Side-chain chemistry of a minibinder against a GFO/IDH/MocA-like oxidoreductase

A surface that mixes nonpolar and charged side chains poses a chemical problem: a binder has to cover the greasy parts without leaving polar groups cut off from both water and hydrogen-bond partners. Here that surface is formed by helices and loops of a GFO/IDH/MocA-like oxidoreductase domain-containing protein from Actinomycetota. Every structure and every effect on binding described here is predicted by computation, not measured.

Target sequence: MNRAQGHAVFAYNNTDPQNIRNIAELGGGALMDIGCYPINVARMMFDAEPSDVHASIRRHPDFGTDVLTSAILDFDGRHATLTCSTQLEPDQRVHLLGTEGRLLVEIPFNIPPDQPTRILHTAGGTPPTAPRTEVIEVPAANQYRIQGELFSRAIRDGSPVPTPPDDALANMSVIERIFAIGDR

Starting binder, 71 residues: SRRRRIHYYQYYEDDDGIYYSGLFVYKDEDGNWVVEYEYKYKNEDGDTVYAYAEWELKDNKFSEPKQELRV

Folding the sequences together gives this model.
């Protein structure tokens, strides 16, 4: 776990100029709309803020929003990489790679509330041509009810919300660093 | 500088409507950061619940949140 590396992809295909996801003034673009999720996962997995950031950005020639953003987040020598796009075949995944095995999360971000999902664990120490892979099925869960009730309970009790607002700002800080580097 | 709004946004639709969870981070007209959480969901009793909280960061301090809860 301490030496895990992470790789994430989140993409969909939307070319509609009237869709808010393609309007920069409304927070559109790959990184703002969907790249925020891989960034948050990386910060959670390493329980840290990245010490360095590298990025490459391709912008839509007409909309000005980023259509393809790839980044490397460096956590003191451990890497999380991400690619997000608004104009590719839809895909999502998180792949955690360690010295003792690897985990693939097939649907990490848009989890359906009414279907089970899968995590594939491939054990270390087996040949790549004959891997030992265990499928971990995650039962369907209504994420909207679960998230909403945790939040509503915090309001009713006068207690802090489950995800504090300073964490949201920390995530935004990484996004801004990616834009600053990638626009060079 | 322009106001920006981040959508960390998941939604689900059934015959009764659209349900979502959202997180929005942006600067207001005065350049202060704003953080908003917004949820709309169906509870175990089948009621639609709306929950909301908003903070503003001024001088490195978050305000008391503006909150709303409707069943």
């Amino acid at each position: 776990m301490n030496r895990a590396q992470g790789h994430a992809v989140f993409a969909y295909n939307n070319t509609d100029p009237q869709n808010i996801r393609n309007i920069a003034e409304l927070g559109g673009g790959a990184l703002m709309d969907i790249g925020c999720y891989p960034i948050n996962v990386a910060r959670m997995m390493f329980d840290a803020e990245p010490s360095d950031v590298h990025a490459s950005i391709r912008r839509h020639p007409d909309f000005g929003t980023d259509v393809l953003t790839s980044a490397i987040l460096d956590f003191d020598g451990r890497h999380a990489t991400l690619t997000c796009s608004t104009q590719l075949e839809p895909d999502q995944r998180v792949h955690l790679l360690g010295t003792e095995g690897r985990l693939l999360v097939e649907i990490p971000f848009n989890i359906p509330p009414d279907q089970p999902t899968r995590i594939l664990h491939t054990a270390g120490g087996t040949p790549p041509t004959a891997p030992r892979t265990e499928v971990i099925e995650v039962p369907a869960a209504n994420q909207y009810r679960i998230q909403g009730e945790l939040f509503s309970r915090a309001i009713r009790d006068g207690s802090p919300v489950p995800t504090p607002p300073d964490d949201a700002l920390a995530n935004m800080s990484v996004i801004e660093r990616i834009f600053a580097i990638g626009d060079r | 500088s322009r106001r920006r709004r981040i959508h960390y946004y998941q939604y689900y639709e059934d015959d009764d409507g659209i349900y979502y969870s959202g997180l929005f981070v942006y600067k207001d007209e005065d350049g202060n950061w704003v953080v908003e959480y917004e949820y709309k969901y169906k509870n175990e009793d089948g009621d639609t619940v709306y929950a909301y909280a908003e903070w503003e960061l001024k001088d490195n301090k978050f305000s008391e949140p503006k909150q709303e809860l409707r069943v």

The binder lays a five-stranded sheet against the target. Each variant is made from the incumbent, the best design so far, and its substitutions are carried forward only if it becomes the new incumbent.

With p.Trp33Asp in place, the target is predicted to be engaged worse than by the incumbent. Binder Trp33, on strand 3, rests against target Leu169, Met172 and Glu176. A short carboxylate probably covers this patch poorly, though the variant has no reliable pose to confirm that.

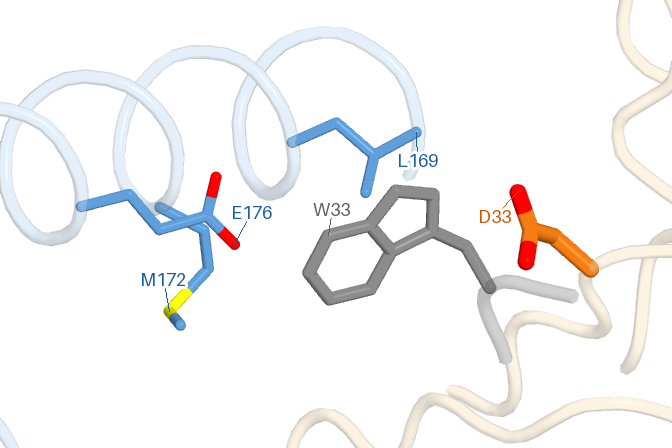
The p.Trp33Asp site, with the old side chain gray, the new one orange, and target Leu169, Met172 and Glu176 blue. Each close-up shows one of several predicted models, with close polar atoms joined by dashes; a bond that most other predictions lack is treated as absent in the text.

The p.Tyr8Phe, p.Tyr37Lys variant should bind far less tightly than the incumbent, according to the model. Binder Tyr8 on strand 1 hydrogen-bonds to target Asn171, while binder Tyr37 on strand 3 lies against target Phe151 and bonds to the Thr163 backbone. The variant cannot be placed with confidence. A charge beside Phe151 is a plausible cause, but neither substitution is tested alone.

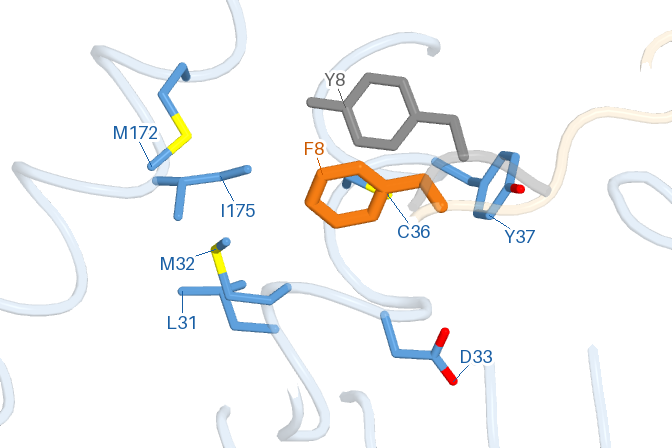
The p.Tyr8Phe site, overlaid on the earlier pose, near target Met32, Cys36, Tyr37 and Met172.

For p.Trp33Phe, p.Tyr41Asp and p.Glu44Asn, the model expects binding to fall sharply. Binder Tyr41 on strand 3 hydrogen-bonds to target Glu149, Ser152 and the Gly148 backbone, whereas loop residue Glu44 only grazes target Arg145. No dependable pose emerges. Aspartate may be too short for those bonds and repelled by Glu149, and the smaller ring at 33 may also cost something.

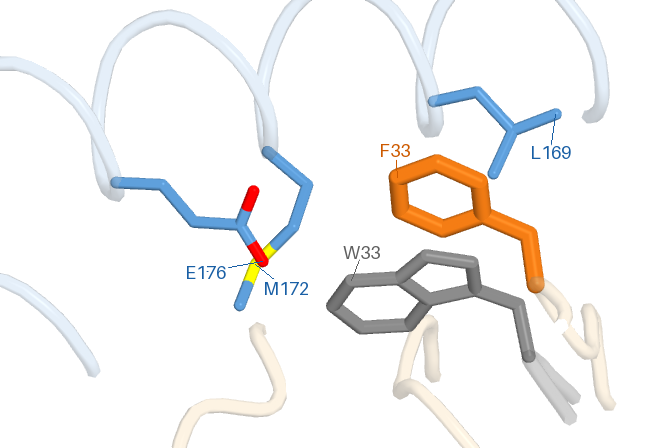
The p.Trp33Phe site with target Leu169, Met172 and Glu176.

Set against the incumbent, p.Gln10Phe with p.Tyr11Lys and p.Tyr39Met is computed to be about equivalent. On strand 1, Phe10 stays against target Tyr144 but lacks glutamine's bond to the Phe109 backbone, and Lys11 loses a main-chain bond to Tyr144. Binder Tyr41 also leaves target Arg145. On strand 3, Met39 still covers target Gln147, Gly148 and Phe151, suggesting that a ring is dispensable there.

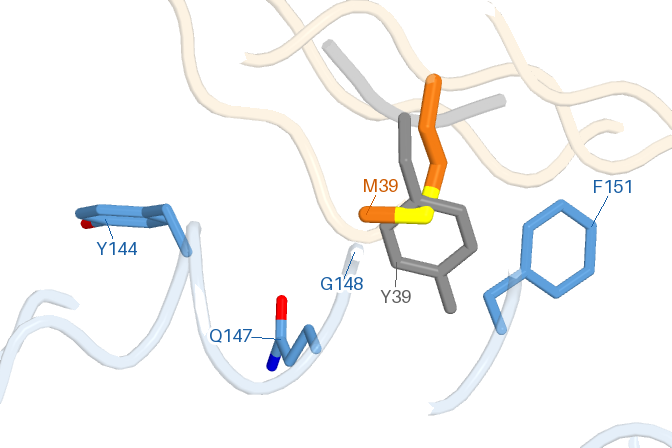
The p.Tyr39Met site with target Tyr144, Gln147, Gly148 and Phe151.

Combining p.Trp33Asp with p.Leu57Tyr leaves the binder's predicted hold tighter, and this variant becomes the incumbent. Of tryptophan's partners, Asp33 keeps only target Leu169, but Tyr57 on strand 4 now presses against that residue, which Leu57 hardly reaches. Since Asp33 alone is unfavorable, the recovery traces to Tyr57, perhaps because its longer side chain restores cover over Leu169.

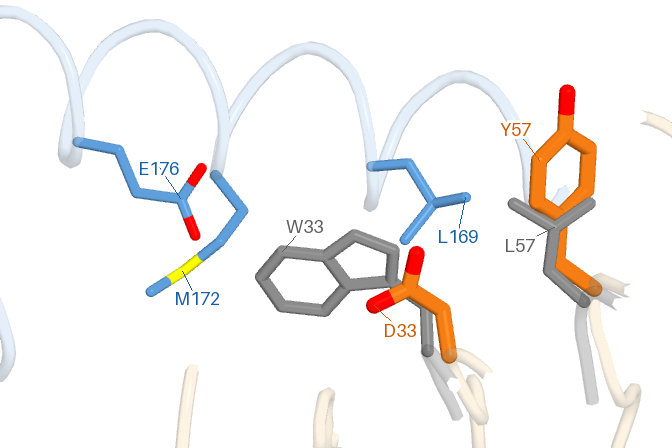
The p.Trp33Asp and p.Leu57Tyr sites with target Leu169, Met172 and Glu176.

What the p.Tyr41Lys, p.Trp55Gln variant does to predicted binding is reduce it greatly. It removes both the Tyr41 ring beside target Gly148 and the strand 4 indole lying on target Val161 and Pro165. Flexible polar chains probably replace these broad surfaces poorly, but the resulting pose is uncertain.

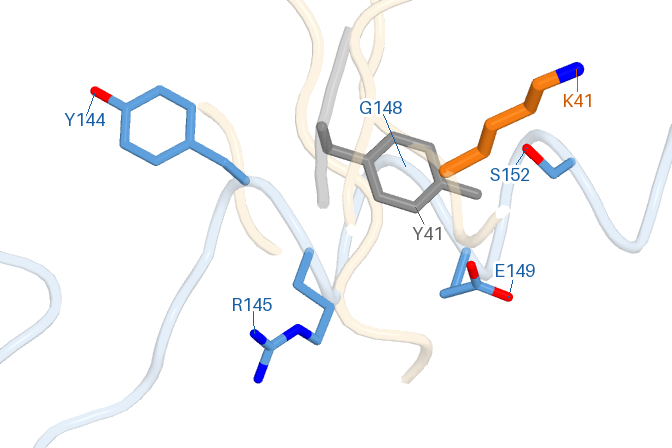
The p.Tyr41Lys site, overlaid on the earlier pose, near target Arg145, Gly148, Glu149 and Ser152.

With p.Tyr37Leu and p.Glu44Gln in place, modelled engagement is far worse than the incumbent's. Binder Leu37 still meets target Phe151 and Thr163, but loses Val161 and tyrosine's hydrogen bonds to the Thr163 and Pro164 backbone. Binder Gln44 settles against target Arg145, which apparently does not compensate.

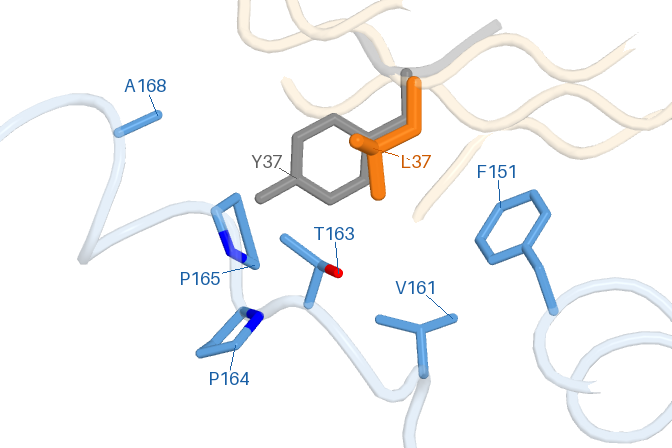
The p.Tyr37Leu site with target Phe151, Val161, Thr163 and Pro164.

The p.His7Phe, p.Tyr8Leu variant is expected to bind far less tightly than the incumbent. On strand 1, Leu8 gives up tyrosine's contacts with target Cys36, Tyr37 and Asn171. Where binder His7 skims target Met32 and Cys36, Phe7 meets Val41, Pro108 and Phe109. The whole binder sits differently, so these new contacts say little about the original fit.

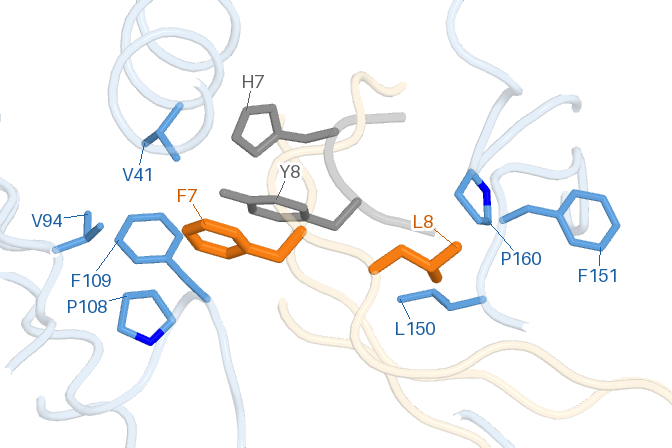
The p.His7Phe and p.Tyr8Leu sites, with the old binder overlaid on the variant's pose, near target Val41, Pro108 and Phe109.

For p.Leu23Glu and p.Leu69Ala, the model expects binding to hold about level. Glu23 on strand 2 keeps leucine's contact with target Ala168, presumably through its methylenes. Ala69 on strand 5 retains target Ser152 and trades Arg156 for Ile155. Binder Tyr8 loses target Cys36 and its bond to Asn171, hinting that this bond is not essential.

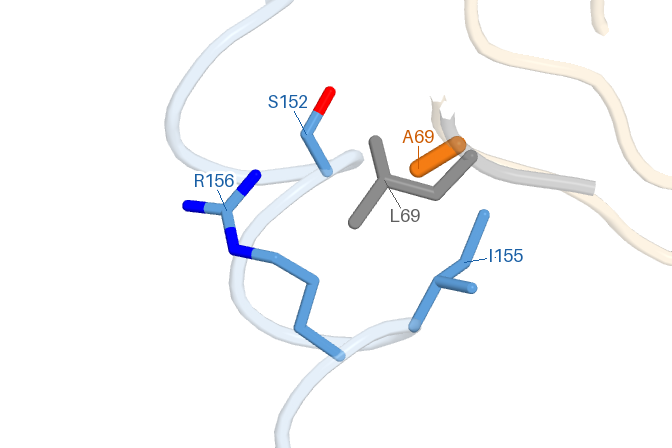
The p.Leu69Ala site with target Ser152, Ile155 and Arg156.

Versus the incumbent, p.Asp33His with p.Ala51Phe is predicted to be much weaker. Binder Ala51 on strand 4 sits against target Phe151, where a second ring may not fit. The binder adopts another pose, with Phe51 on target Ile136, Val138 and Pro139, and His33 leaving target Leu169 to brush Met45.

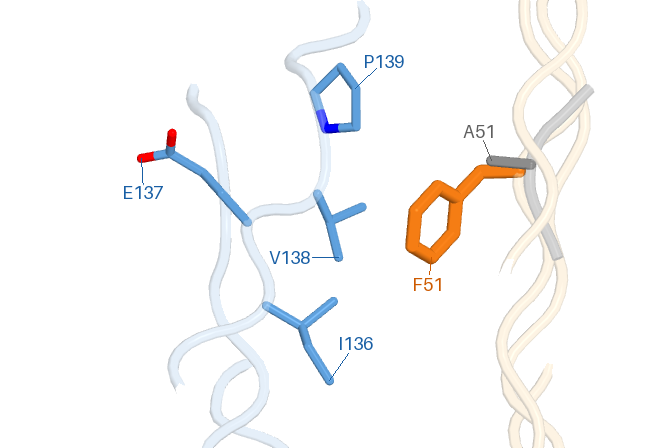
The p.Ala51Phe site, with the old binder overlaid on the variant's pose, near target Ile136, Val138 and Pro139.

Together, p.His7Leu, p.Tyr8Phe and p.Tyr37Met leave the computed hold tighter, and all are carried forward. Leu7 reaches target Ala168, and binder Arg5 gains target Met172. Phe8 keeps target Cys36 and Tyr37 while exchanging Asn171 for Asn40. Binder Met37 loses tyrosine's backbone bonds and touches target Phe151 and Thr163, just as Leu37 does, so its contacts do not explain the different outcome. Nonpolar packing along strand 1 may contribute.

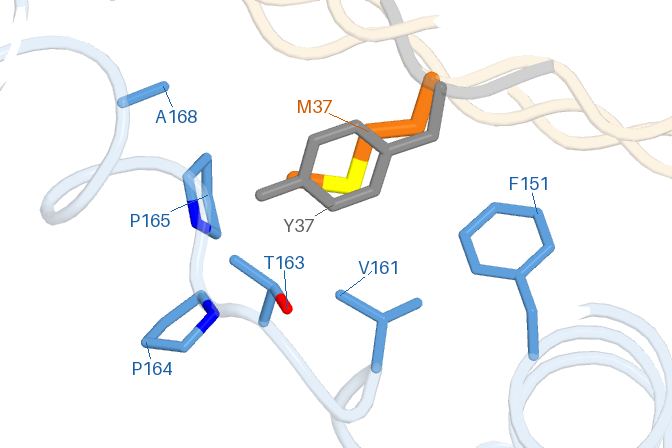
The p.Tyr37Met site with target Phe151, Val161, Thr163 and Pro164.

What p.Arg5Tyr, p.Tyr39Thr and p.Lys42Glu do to modelled binding is cut it severely. Tyr5 on strand 1 keeps target Met32 and Met172, and Glu42 on strand 3 turns a faint contact with target Arg145 into a main-chain bond. Thr39, however, retains only target Phe151, and binder Glu44 and Leu69 lose target Arg145 and Ile155, respectively. Threonine may be too short to cover target Gln147 and Gly148.

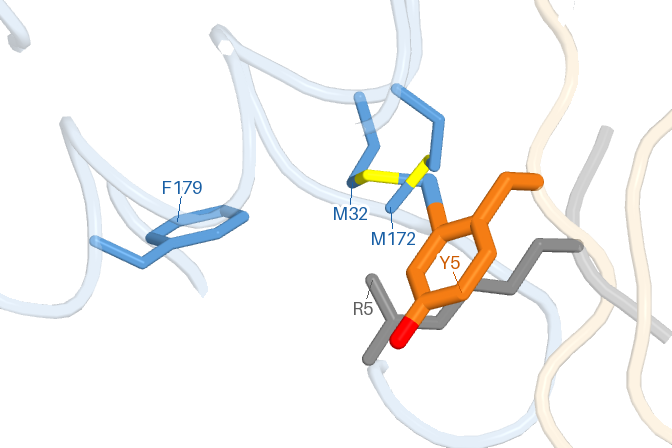
The p.Arg5Tyr site with target Met32, Met172 and Phe179.

With p.Ala53Val and p.Tyr57Gln in place, predicted engagement is far worse. These strand 4 positions leave target Phe151 and Leu169 as the binder shifts, Val53 landing on target Ile136 and Gln57 grazing target Ala4 and Met45. Crowding at Phe151 or poorer cover of Leu169 could be responsible.

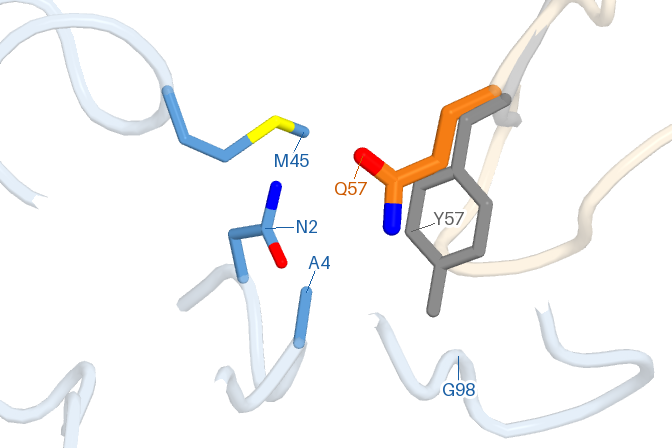
The p.Tyr57Gln site, with the old binder overlaid on the variant's pose, near target Ala4 and Met45.

The p.Val35Arg, p.Leu69Tyr variant should, by prediction, bind far less tightly than the incumbent. Val35 on strand 3 nestles among target Pro165, Ala168 and Leu169, and binder Leu69 lies along target Ser152, Ile155 and Arg156. A long, charged arginine seems ill suited to valine's nonpolar niche, but no trustworthy pose results and Tyr69 may share the blame.

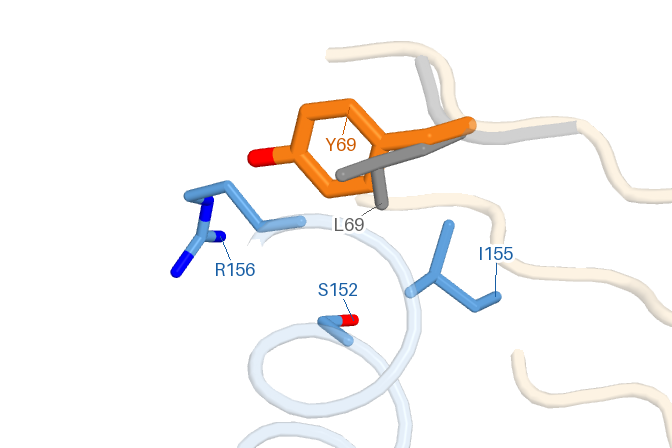
The p.Leu69Tyr site, overlaid on the earlier pose, near target Ser152, Ile155 and Arg156.

For p.Leu23Ala and p.Tyr39Phe, the model expects binding to fall steeply. Ala23 no longer reaches target Ala168, while Phe39 keeps target Gln147, Gly148 and Phe151. New contacts elsewhere, including a bond from binder Ser21 to target Gln147, do not rescue it. A gap at 23 is a reasonable explanation, although the missing hydroxyl at 39 cannot be excluded.

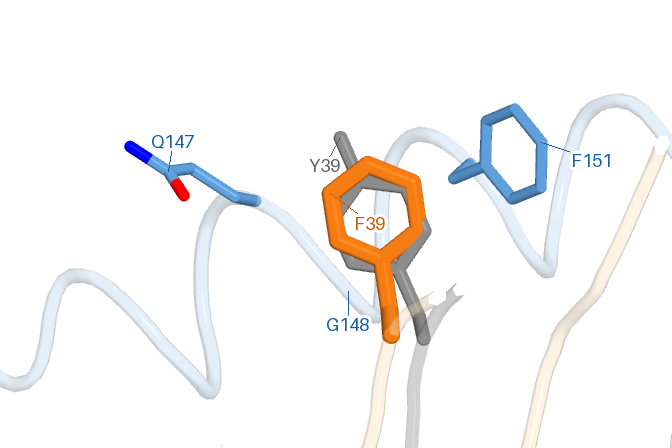
The p.Tyr39Phe site with target Gln147, Gly148 and Phe151.

Compared with the incumbent, p.Tyr57Arg is computed to be stronger, and it is kept. Arg57 lies against target Leu169 as tyrosine does, while binder Tyr19 gains target Tyr144 and binder Met37 loses target Thr163. These contacts do not clearly explain the gain. Arginine may pair a long packing surface with a charge suited to this acidic helix.

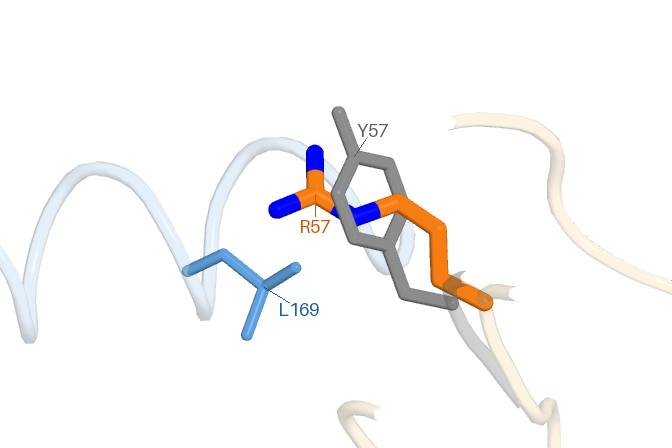
The p.Tyr57Arg site with target Leu169.

Pairing p.Phe24Tyr with p.Tyr39His leaves the expected hold tighter, giving a new incumbent. Position 24 on strand 2 has no lasting target contact before or after. His39 preserves the contacts with target Gln147, Gly148 and Phe151, and binder Val25 gains target Met172. The smaller ring may sit more comfortably, but neither substitution can be credited alone.

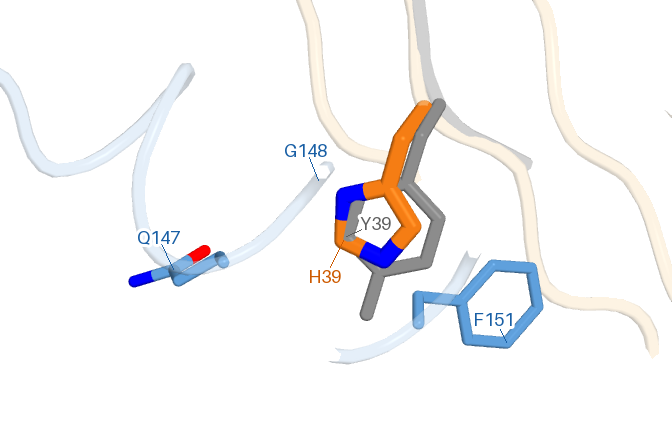
The p.Tyr39His site with target Gln147, Gly148 and Phe151.

What the p.Glu44Arg, p.Glu68Ser variant does to predicted binding is essentially nothing, so the incumbent stays. Loop position 44 and strand 5 position 68 remain at the fringe, skimming target Arg145 and Ile155, respectively, which may explain the indifference to charge. Binder Tyr19 gains a bond to Arg145, while binder Leu69 loses Ile155.

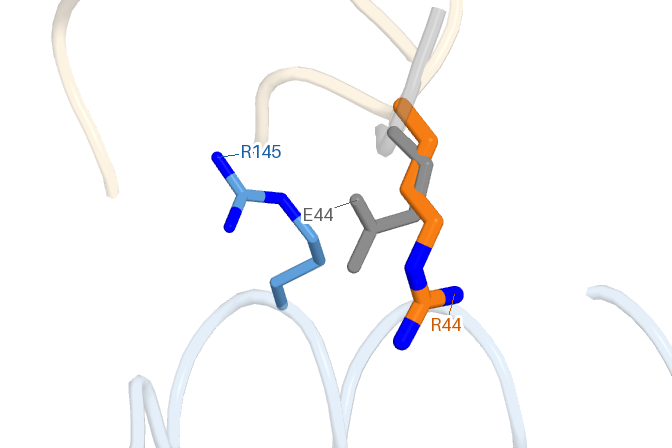
The p.Glu44Arg site with target Arg145.

The best design overall carries p.His7Leu, p.Tyr8Phe, p.Phe24Tyr, p.Trp33Asp, p.Tyr37Met, p.Tyr39His and p.Leu57Arg. It is predicted to bind far better than the starting design, with a confidently modelled interface.

Final sequence: SRRRRILFYQYYEDDDGIYYSGLYVYKDEDGNDVVEMEHKYKNEDGDTVYAYAEWERKDNKFSEPKQELRV

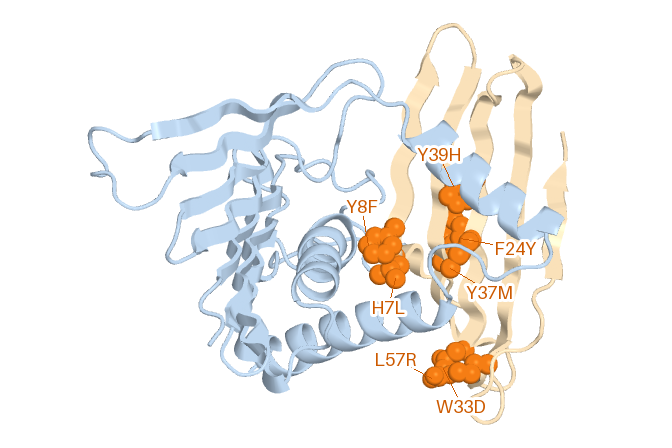
The whole final complex, with the target pale blue, the binder pale orange, and side chains that differ from the start as orange spheres.

The predictions favor a sheet fitted closely around target Phe151, with alanines at binder positions 51 and 53, methionine at 37, and a side chain at 39, such as histidine, that also spans target Gln147 and Gly148. They favor keeping binder Tyr41 for its ring and hydrogen bonds, and Trp55 over target Val161 and Pro165. Around target Ala168 and Leu169, the preferred binder has compact Val35, leucine-like reach at 7 and 23, and arginine or tyrosine at 57 when 33 is aspartate. Binder position 8 appears to suit an aromatic ring against target Cys36 and Tyr37, with no need for a hydroxyl.

The predictions argue against extra bulk at binder positions 51 and 53, charge at 35, 37 and 41, and short side chains at 23 and 39. Most of these preferences are inferred from substitutions made together, and only positions 33 and 57 have effects that are isolated.